The target is acylphosphatase from Actinomycetes.

Target sequence: MERAVIVVDGYVQGVGFRWWATSVARELRLTGRAENLSDGRVRVDAQGSTEALGSLIRAMTEQPTRTGRPGRVTGHEIDWVEVEPARKGFSAY

Starting minibinder sequence: QRYRIRTEEDLRRFFEENEERMKRAFRAEGSLHEAFFEMKSLLSPEDYRSFNRLFDQNEAWFRRELSR

The predicted pose of the binder on its target:
Amino acid sequence: MERAVIVVDGYVQGVGFRWWATSVARELRLTGRAENLSDGRVRVDAQGSTEALGSLIRAMTEQPTRTGRPGRVTGHEIDWVEVEPARKGFSAY
Amino acid sequence: QRYRIRTEEDLRRFFEENEERMKRAFRAEGSLHEAFFEMKSLLSPEDYRSFNRLFDQNEAWFRRELSR
């Protein structure tokens, strides 16, 4: 069980990115959230298995996309953080 | 069932045709996310991409409509 906070930069708001990320995360059985930041970036906070997190991070960052990722990701940051007990579901905010 | 979703007008028509189903999903789970995913299952991959973008651009409108 691990937790990662991924922040992506680029053309990522108003293009369906949060909803795409939520769909991928739910398929991977990750818990957490995807949210628009006021500076135009998107923050994805995900918790689950190392394999599932690796798959999500690859989907969010690979160029070209193999998963129909909307918009254009030009950069990202990843912070590995302490797991949060009792997390449920994955939602967009 | 097949939907062609290219514009906000198409999105609105799609919502009107499926409003009760979307509201049921929204109210049962208390979230816009369940309404979104309920409707996603009705769409081809091409229409899903258009729906996804338009839904994202009109999120506030959907929150208001589904809360009525």
């Amino acid at each position: 069980m691990e937790r990662a906070v991924i922040v992506v930069d680029g053309y990522v708001q108003g293009v369906g990115f949060r909803w795409w990320a939520t769909s991928v995360a739910r398929e991977l059985r990750l818990t957490g959230r995807a949210e628009n930041l006021s500076d135009g970036r998107v923050r994805v906070d995900a918790q689950g298995s190392t394999e599932a997190l690796g798959s999500l991070i690859r989907a969010m960052t690979e160029q070209p996309t193999r998963t129909g990722r909307p918009g254009r990701v030009t950069g990202h940051e990843i912070d590995w953080v302490e797991v949060e007990p009792a997390r449920k579901g994955f939602s967009a905010y | 069932q097949r939907y062609r979703i290219r514009t906000e007008e198409d999105l609105r028509r799609f919502f009107e045709e499926n409003e009760e189903r979307m509201k049921r999903a929204f109210r049962a789970e208390g979230s816009l996310h369940e309404a979104f995913f309920e409707m996603k299952s009705l769409l081809s991959p091409e229409d899903y991409r258009s729906f996804n973008r338009l839904f994202d651009q009109n999120e506030a409108w959907f929150r208001r409509e589904l809360s009525r």

All structures and binding effects described here were predicted by computation, and none was measured.

## Round 1: His33 and Arg49

The binder received leucine in place of His33 and glutamine in place of Arg49, and predicted binding stayed about the same. Leu33 kept histidine's packing against target Trp19 and Ser91 but could not form its hydrogen bond to the Ala92 backbone. Gln49 only grazed target Gly68, where arginine had made no steady contact, and binder Asn52 lost hold of target Gly16. The starting design remained the current lead.

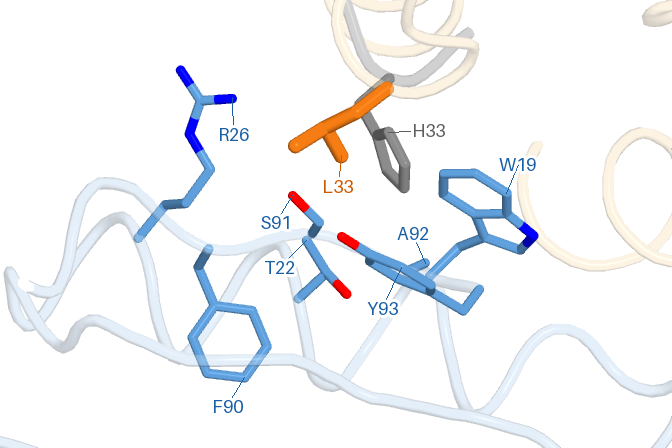
Leucine in place of His33 near target Trp19, Ser91 and Ala92, with the old side chain gray, the new one orange and target residues blue. Each close-up shows one of several predicted models, with close polar atoms joined by dashes; the description keeps to bonds found in a majority of the models.

## Round 2: Asn52

Isoleucine in place of Asn52 was predicted to boost binding. Asparagine, on the binder's third helix, had touched target Gly16 and hydrogen-bonded to its backbone. Isoleucine gave up that bond but packed against target Gly16, Trp19 and Trp20, suggesting that this aromatic patch suited a nonpolar partner. The edit was carried forward.

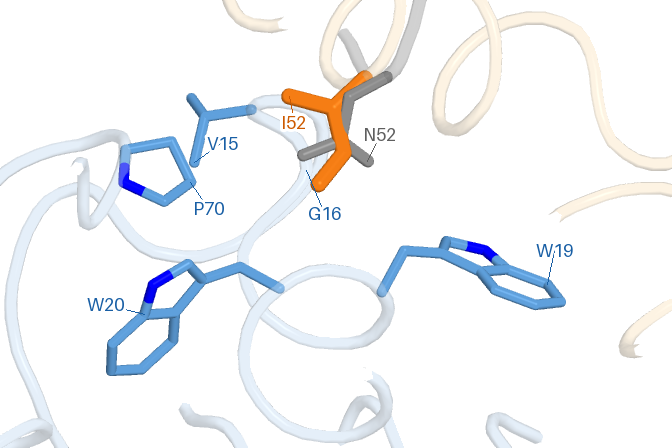
Isoleucine in place of Asn52, with target Gly16, Trp19 and Trp20.

## Round 3: Phe55

With tyrosine in place of Phe55, the modelled interface deteriorated sharply. Phenylalanine on the third helix had rested against target Trp19, whereas the variant could not be placed on the target with confidence. The added hydroxyl may have been costly to bury, and phenylalanine was retained.

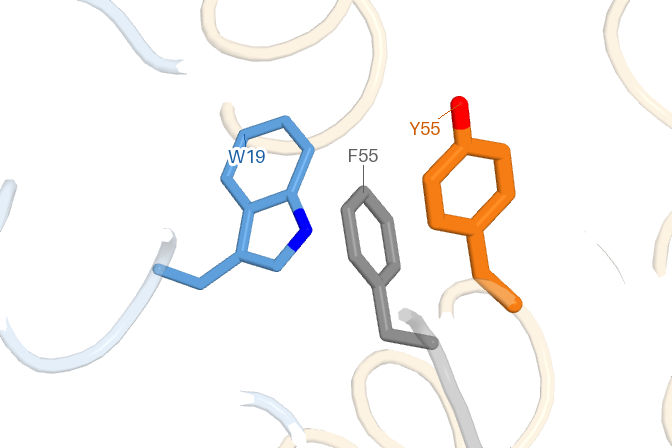
Tyrosine in place of Phe55, beside target Trp19.

## Round 4: Leu32

Tyrosine in place of Leu32 was predicted to diminish binding. Leucine had met target Trp19 from the binder's second helix, and no reliable arrangement emerged for the variant. A larger, more rigid side chain may have fitted poorly there. The edit was dropped.

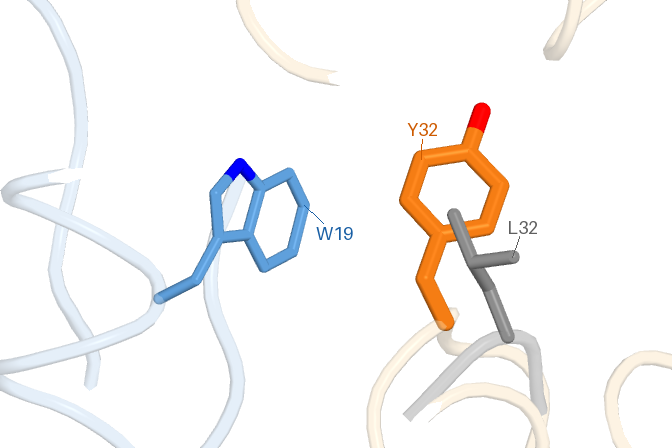
Tyrosine in place of Leu32, beside target Trp19.

## Round 5: His33 and Phe37

This round combined phenylalanine in place of His33 with tryptophan in place of Phe37, and the modelled interface deteriorated. The binder shifted, with Phe33 lying against target Trp19, Thr22 and Arg26 and giving up histidine's contacts with Ser91 and Ala92. Trp37 found no steady partner, although Phe37 had covered target Thr22, Ser23 and Arg26.

Despite new hydrogen bonds elsewhere, binder Ile52 left target Trp20, and binder Arg63 approached the like charge of target Arg18. Neither edit could be blamed alone, and the pair was set aside.

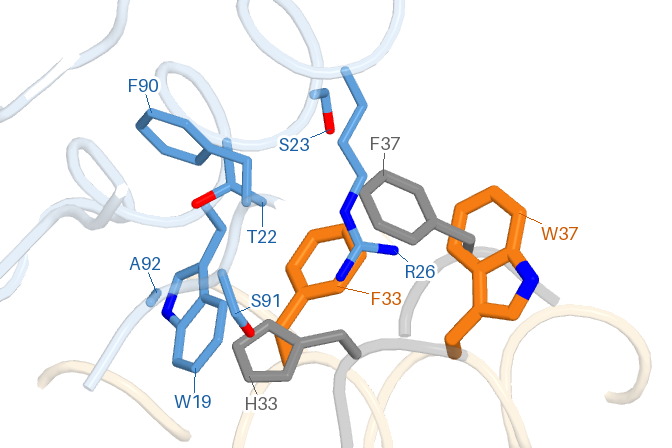
Phenylalanine in place of His33 and tryptophan in place of Phe37, with target Trp19, Thr22, Ser23 and Arg26.

## Round 6: His33

Arginine in place of His33 was predicted to diminish binding greatly. Histidine had fitted against target Trp19, Ser91 and Ala92, but the variant's position was uncertain. A long, positive side chain may have been unwelcome so near target Arg26. The current lead stood.

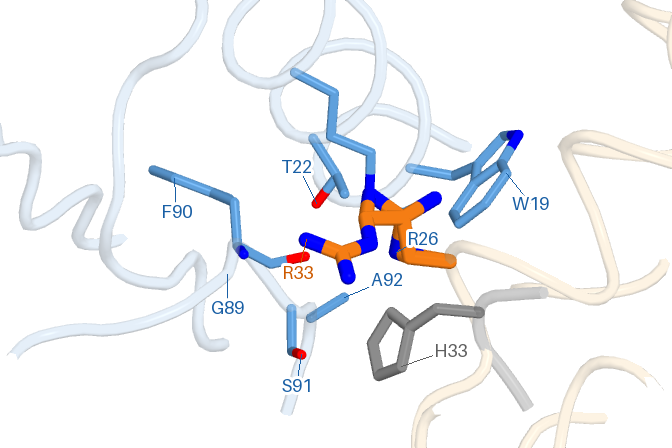
Arginine in place of His33, with target Trp19, Arg26, Ser91 and Ala92.

## Round 7: Phe36

Histidine in place of Phe36 caused the modelled interface to deteriorate. Phenylalanine on the second helix had packed against target Trp19, and the variant lacked a dependable binding geometry. The smaller, more polar ring was probably a poorer partner for tryptophan, and it was not kept.

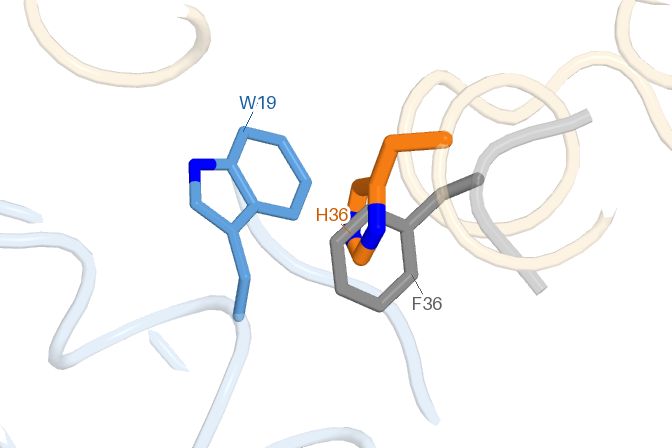
Histidine in place of Phe36, beside target Trp19.

## Round 8: Leu32

With lysine in place of Leu32, predicted binding diminished steeply. Leucine's contact with target Trp19 gave way to a complex that could not be modelled with confidence. Together with the tyrosine result, this suggested a preference for a compact nonpolar side chain, with charge especially costly. Leucine stayed.

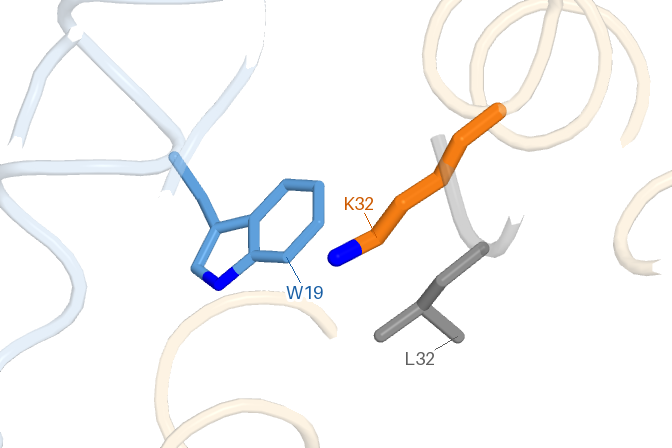
Lysine in place of Leu32, laid onto the earlier design's pose beside target Trp19.

## Round 9: Gln57

Leucine in place of Gln57 was predicted to diminish binding. Glutamine on the third helix had hydrogen-bonded to the backbone of target Gly14, which a leucine side chain cannot do. That loss was a plausible cause, although the variant's placement was too uncertain to confirm it. The edit was discarded.

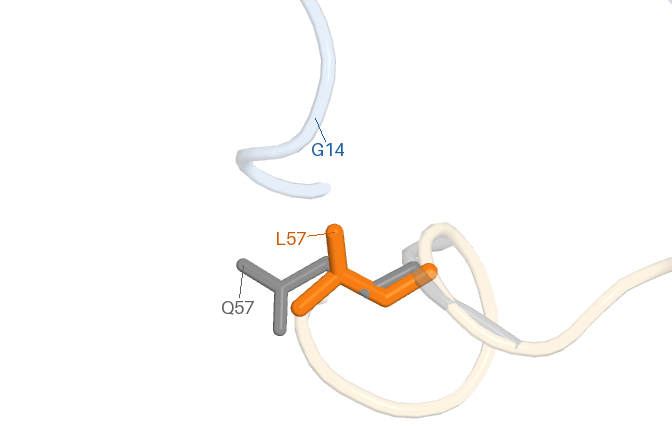
Leucine in place of Gln57, near target Gly14.

## Round 10: Tyr48 and Ala60

The third helix received tryptophan in place of Tyr48 and aspartate in place of Ala60, and the modelled interface improved. Tyrosine had brushed target Trp20 and Ser23, while tryptophan brushed only Ser23. Position 60 had no steady contact before or after, though binder Arg49 now settled against target Gly68. These small changes did not clearly explain the gain or single out either edit. Both entered the current lead.

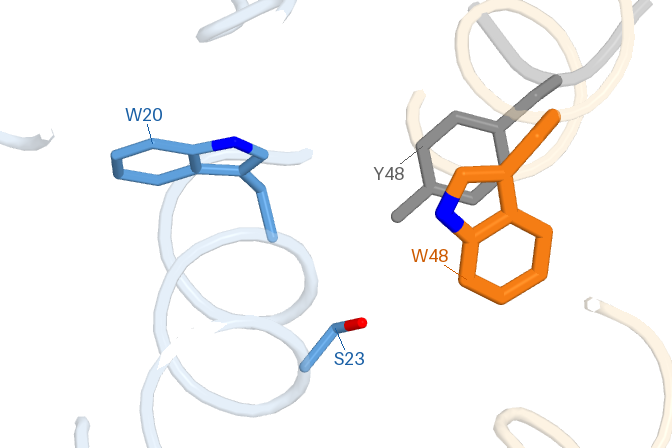
Tryptophan in place of Tyr48, with target Trp20 and Ser23.

## Round 11: Asp56

Alanine in place of Asp56 was predicted to diminish binding severely. From the third helix, aspartate had hydrogen-bonded to the backbone of target Val15 and Gly16, formed a salt bridge with Arg18, and packed against Gly14, Gly16 and Trp19. Alanine made only glancing contacts, and binder Arg53 and Gln57 also lost their grip on this target loop.

A carboxylate can accept backbone hydrogen bonds while pairing with a positive charge, so Asp56 probably anchored the region. It was retained.

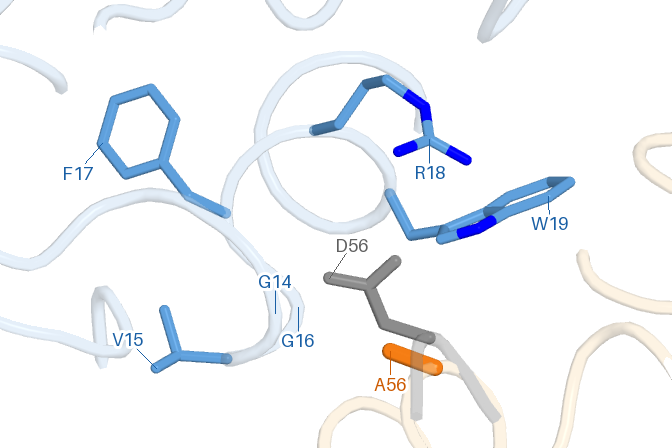
Alanine in place of Asp56, with target residues Gly14 through Trp19.

## Round 12: Phe36 and Asp56

With tryptophan in place of Phe36 and threonine in place of Asp56, the modelled interface deteriorated badly. No trustworthy placement was found. Threonine lacked the charge that had paired with target Arg18, and the larger ring at position 36 might have crowded target Trp19, but the effects could not be separated. Neither edit was kept.

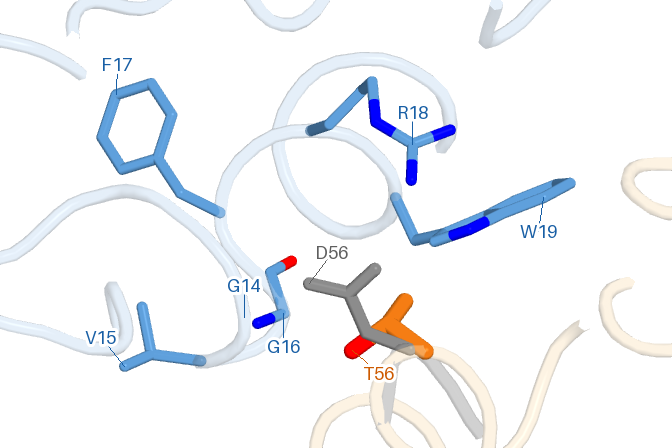
Threonine in place of Asp56, laid onto the earlier design's pose beside target Gly14 through Trp19.

## Round 13: Trp48 and Glu59

Serine in place of Trp48, together with tryptophan in place of Glu59, was predicted to diminish binding greatly. Trp48 had only skimmed target Ser23, whereas Glu59, also on the third helix, had formed a salt bridge with target Arg18 and both packed against and hydrogen-bonded to Trp19. The variant had no convincing fit. Losing the glutamate could explain this, although the paired edits left the cause open. The current lead was unchanged.

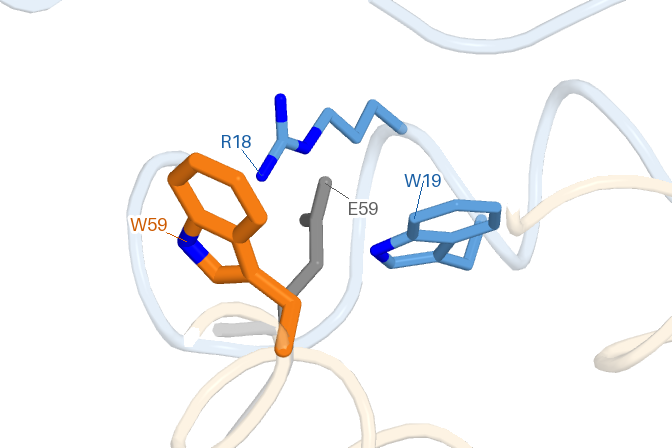
Tryptophan in place of Glu59, with target Arg18 and Trp19.

## Round 14: His33

With serine in place of His33, the modelled interface improved. In the current lead, histidine had been hydrogen-bonding to target Arg26. Serine bonded to the backbone of target Ala92 instead and preserved the packing against Trp19 and Ser91, although binder Arg49 came away from target Gly68. A small polar side chain apparently fitted this spot more comfortably, and the edit was carried forward.

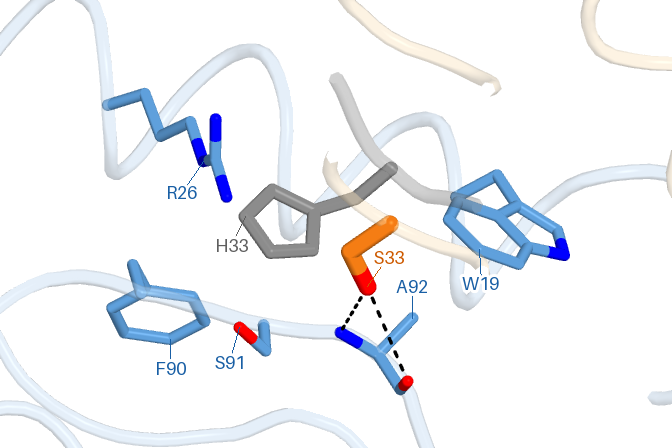
Serine in place of His33, with target Trp19, Arg26, Ser91 and Ala92.

## Round 15: Phe37

Tryptophan in place of Phe37 was predicted to boost binding. The larger ring kept target Ser23 and Arg26 as partners and exchanged Thr22 for Glu27. Binder Phe36 gained packing against target Ser23, binder Trp48 hydrogen-bonded to the same serine, and binder Lys40 reached target Glu27. These gains seemingly outweighed a lost hydrogen bond between binder Asp56 and target Gly14.

The edit joined the current lead. Its different showing in round 5 may have reflected the accompanying Phe33 or other differences in that design.

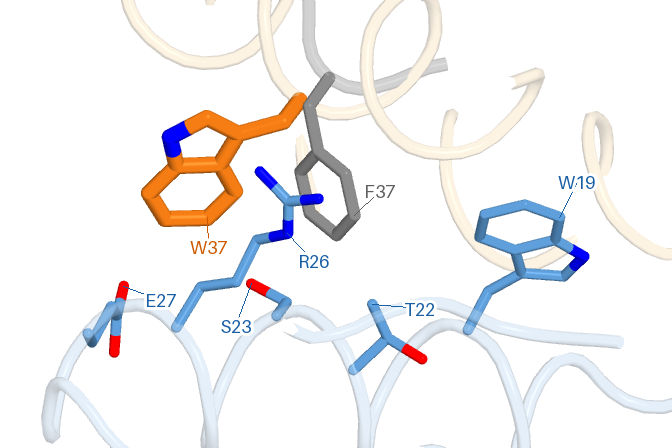
Tryptophan in place of Phe37, with target Thr22, Ser23, Arg26 and Glu27.

## Round 16: Phe36

Alanine in place of Phe36 made the modelled interface deteriorate sharply. Phenylalanine had spanned target Trp19 and Ser23, while alanine's methyl group scarcely reached Trp19. Binder Lys40 also lost its packing against target Glu27, and binder Glu59 its hydrogen bond to target Trp19. As the histidine variant had suggested, nonpolar bulk seemed important here, and Phe36 stayed.

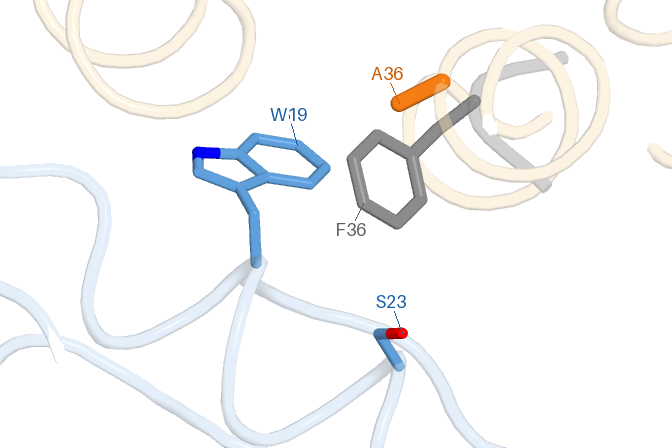
Alanine in place of Phe36, with target Trp19 and Ser23.

## Round 17: Glu34

With tyrosine in place of Glu34, predicted binding diminished. Glutamate on the second helix had formed a salt bridge with target Arg26, whereas tyrosine merely lay against it. The contacts gained by binder Phe36, Lys40 and Trp48 in round 15 also disappeared. The charge pair may have helped seat the helix, and the edit was dropped.

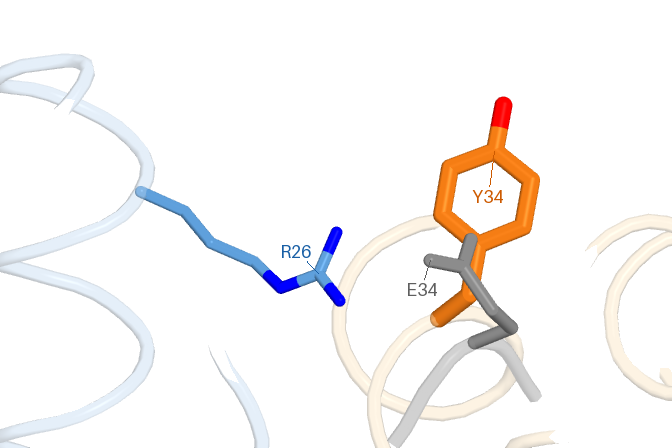
Tyrosine in place of Glu34, beside target Arg26.

## Round 18: Arg49 and Glu59

Phenylalanine in place of Arg49 and alanine in place of Glu59 were together predicted to diminish binding greatly. Arg49 had only grazed target Gly68, while Glu59 had engaged target Arg18 and Trp19. The variant could not be positioned reliably. As in round 13, the result pointed toward the glutamate without isolating it, and neither edit was kept.

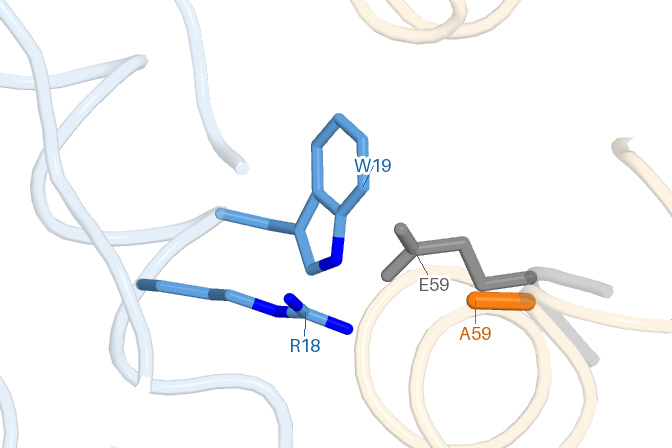
Alanine in place of Glu59, with target Arg18 and Trp19.

## What the predictions favored

The best design emerged from round 15 and carried the new residues Ser33, Trp37, Trp48, Ile52 and Asp60. Together, these edits were predicted to boost binding greatly over the starting design.

Final sequence: QRYRIRTEEDLRRFFEENEERMKRAFRAEGSLSEAFWEMKSLLSPEDWRSFIRLFDQNEDWFRRELSR

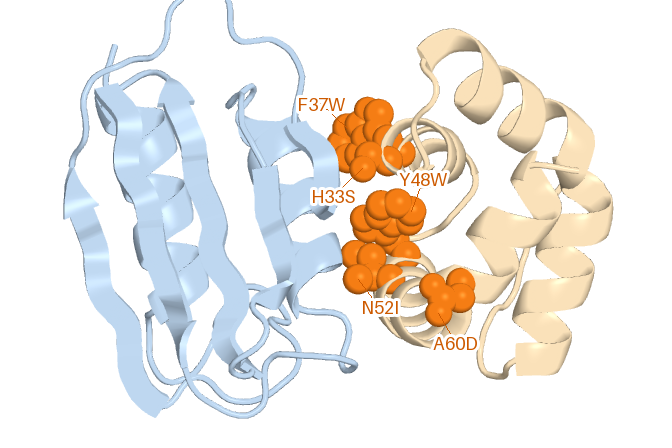
The whole final complex, with the target pale blue, the binder pale orange and the side chains that differ from the start as orange spheres.

The predictions favored a nonpolar cluster around target Trp19, built from binder Leu32, Phe36, Ile52 and Phe55. Beside it, they favored acidic side chains facing target Arg18: Asp56, which also held the backbone of target Val15 and Gly16, and probably Glu59, which was changed only in paired edits.

Along the target helix, the preferred binder residues were an acidic Glu34 opposite Arg26 and a broad aromatic Trp37 over Ser23, Arg26 and Glu27. Binder Lys40 added a salt bridge to target Glu27, and binder Trp48 a hydrogen bond to target Ser23. At binder position 33, a small serine able to bond to the target's Ala92 backbone fared best.

The predictions argued against adding polarity or charge to the cluster around Trp19, shrinking Phe36, placing arginine at position 33, or giving up the salt bridges and backbone hydrogen bonds supplied by binder Glu34, Asp56 and Gln57.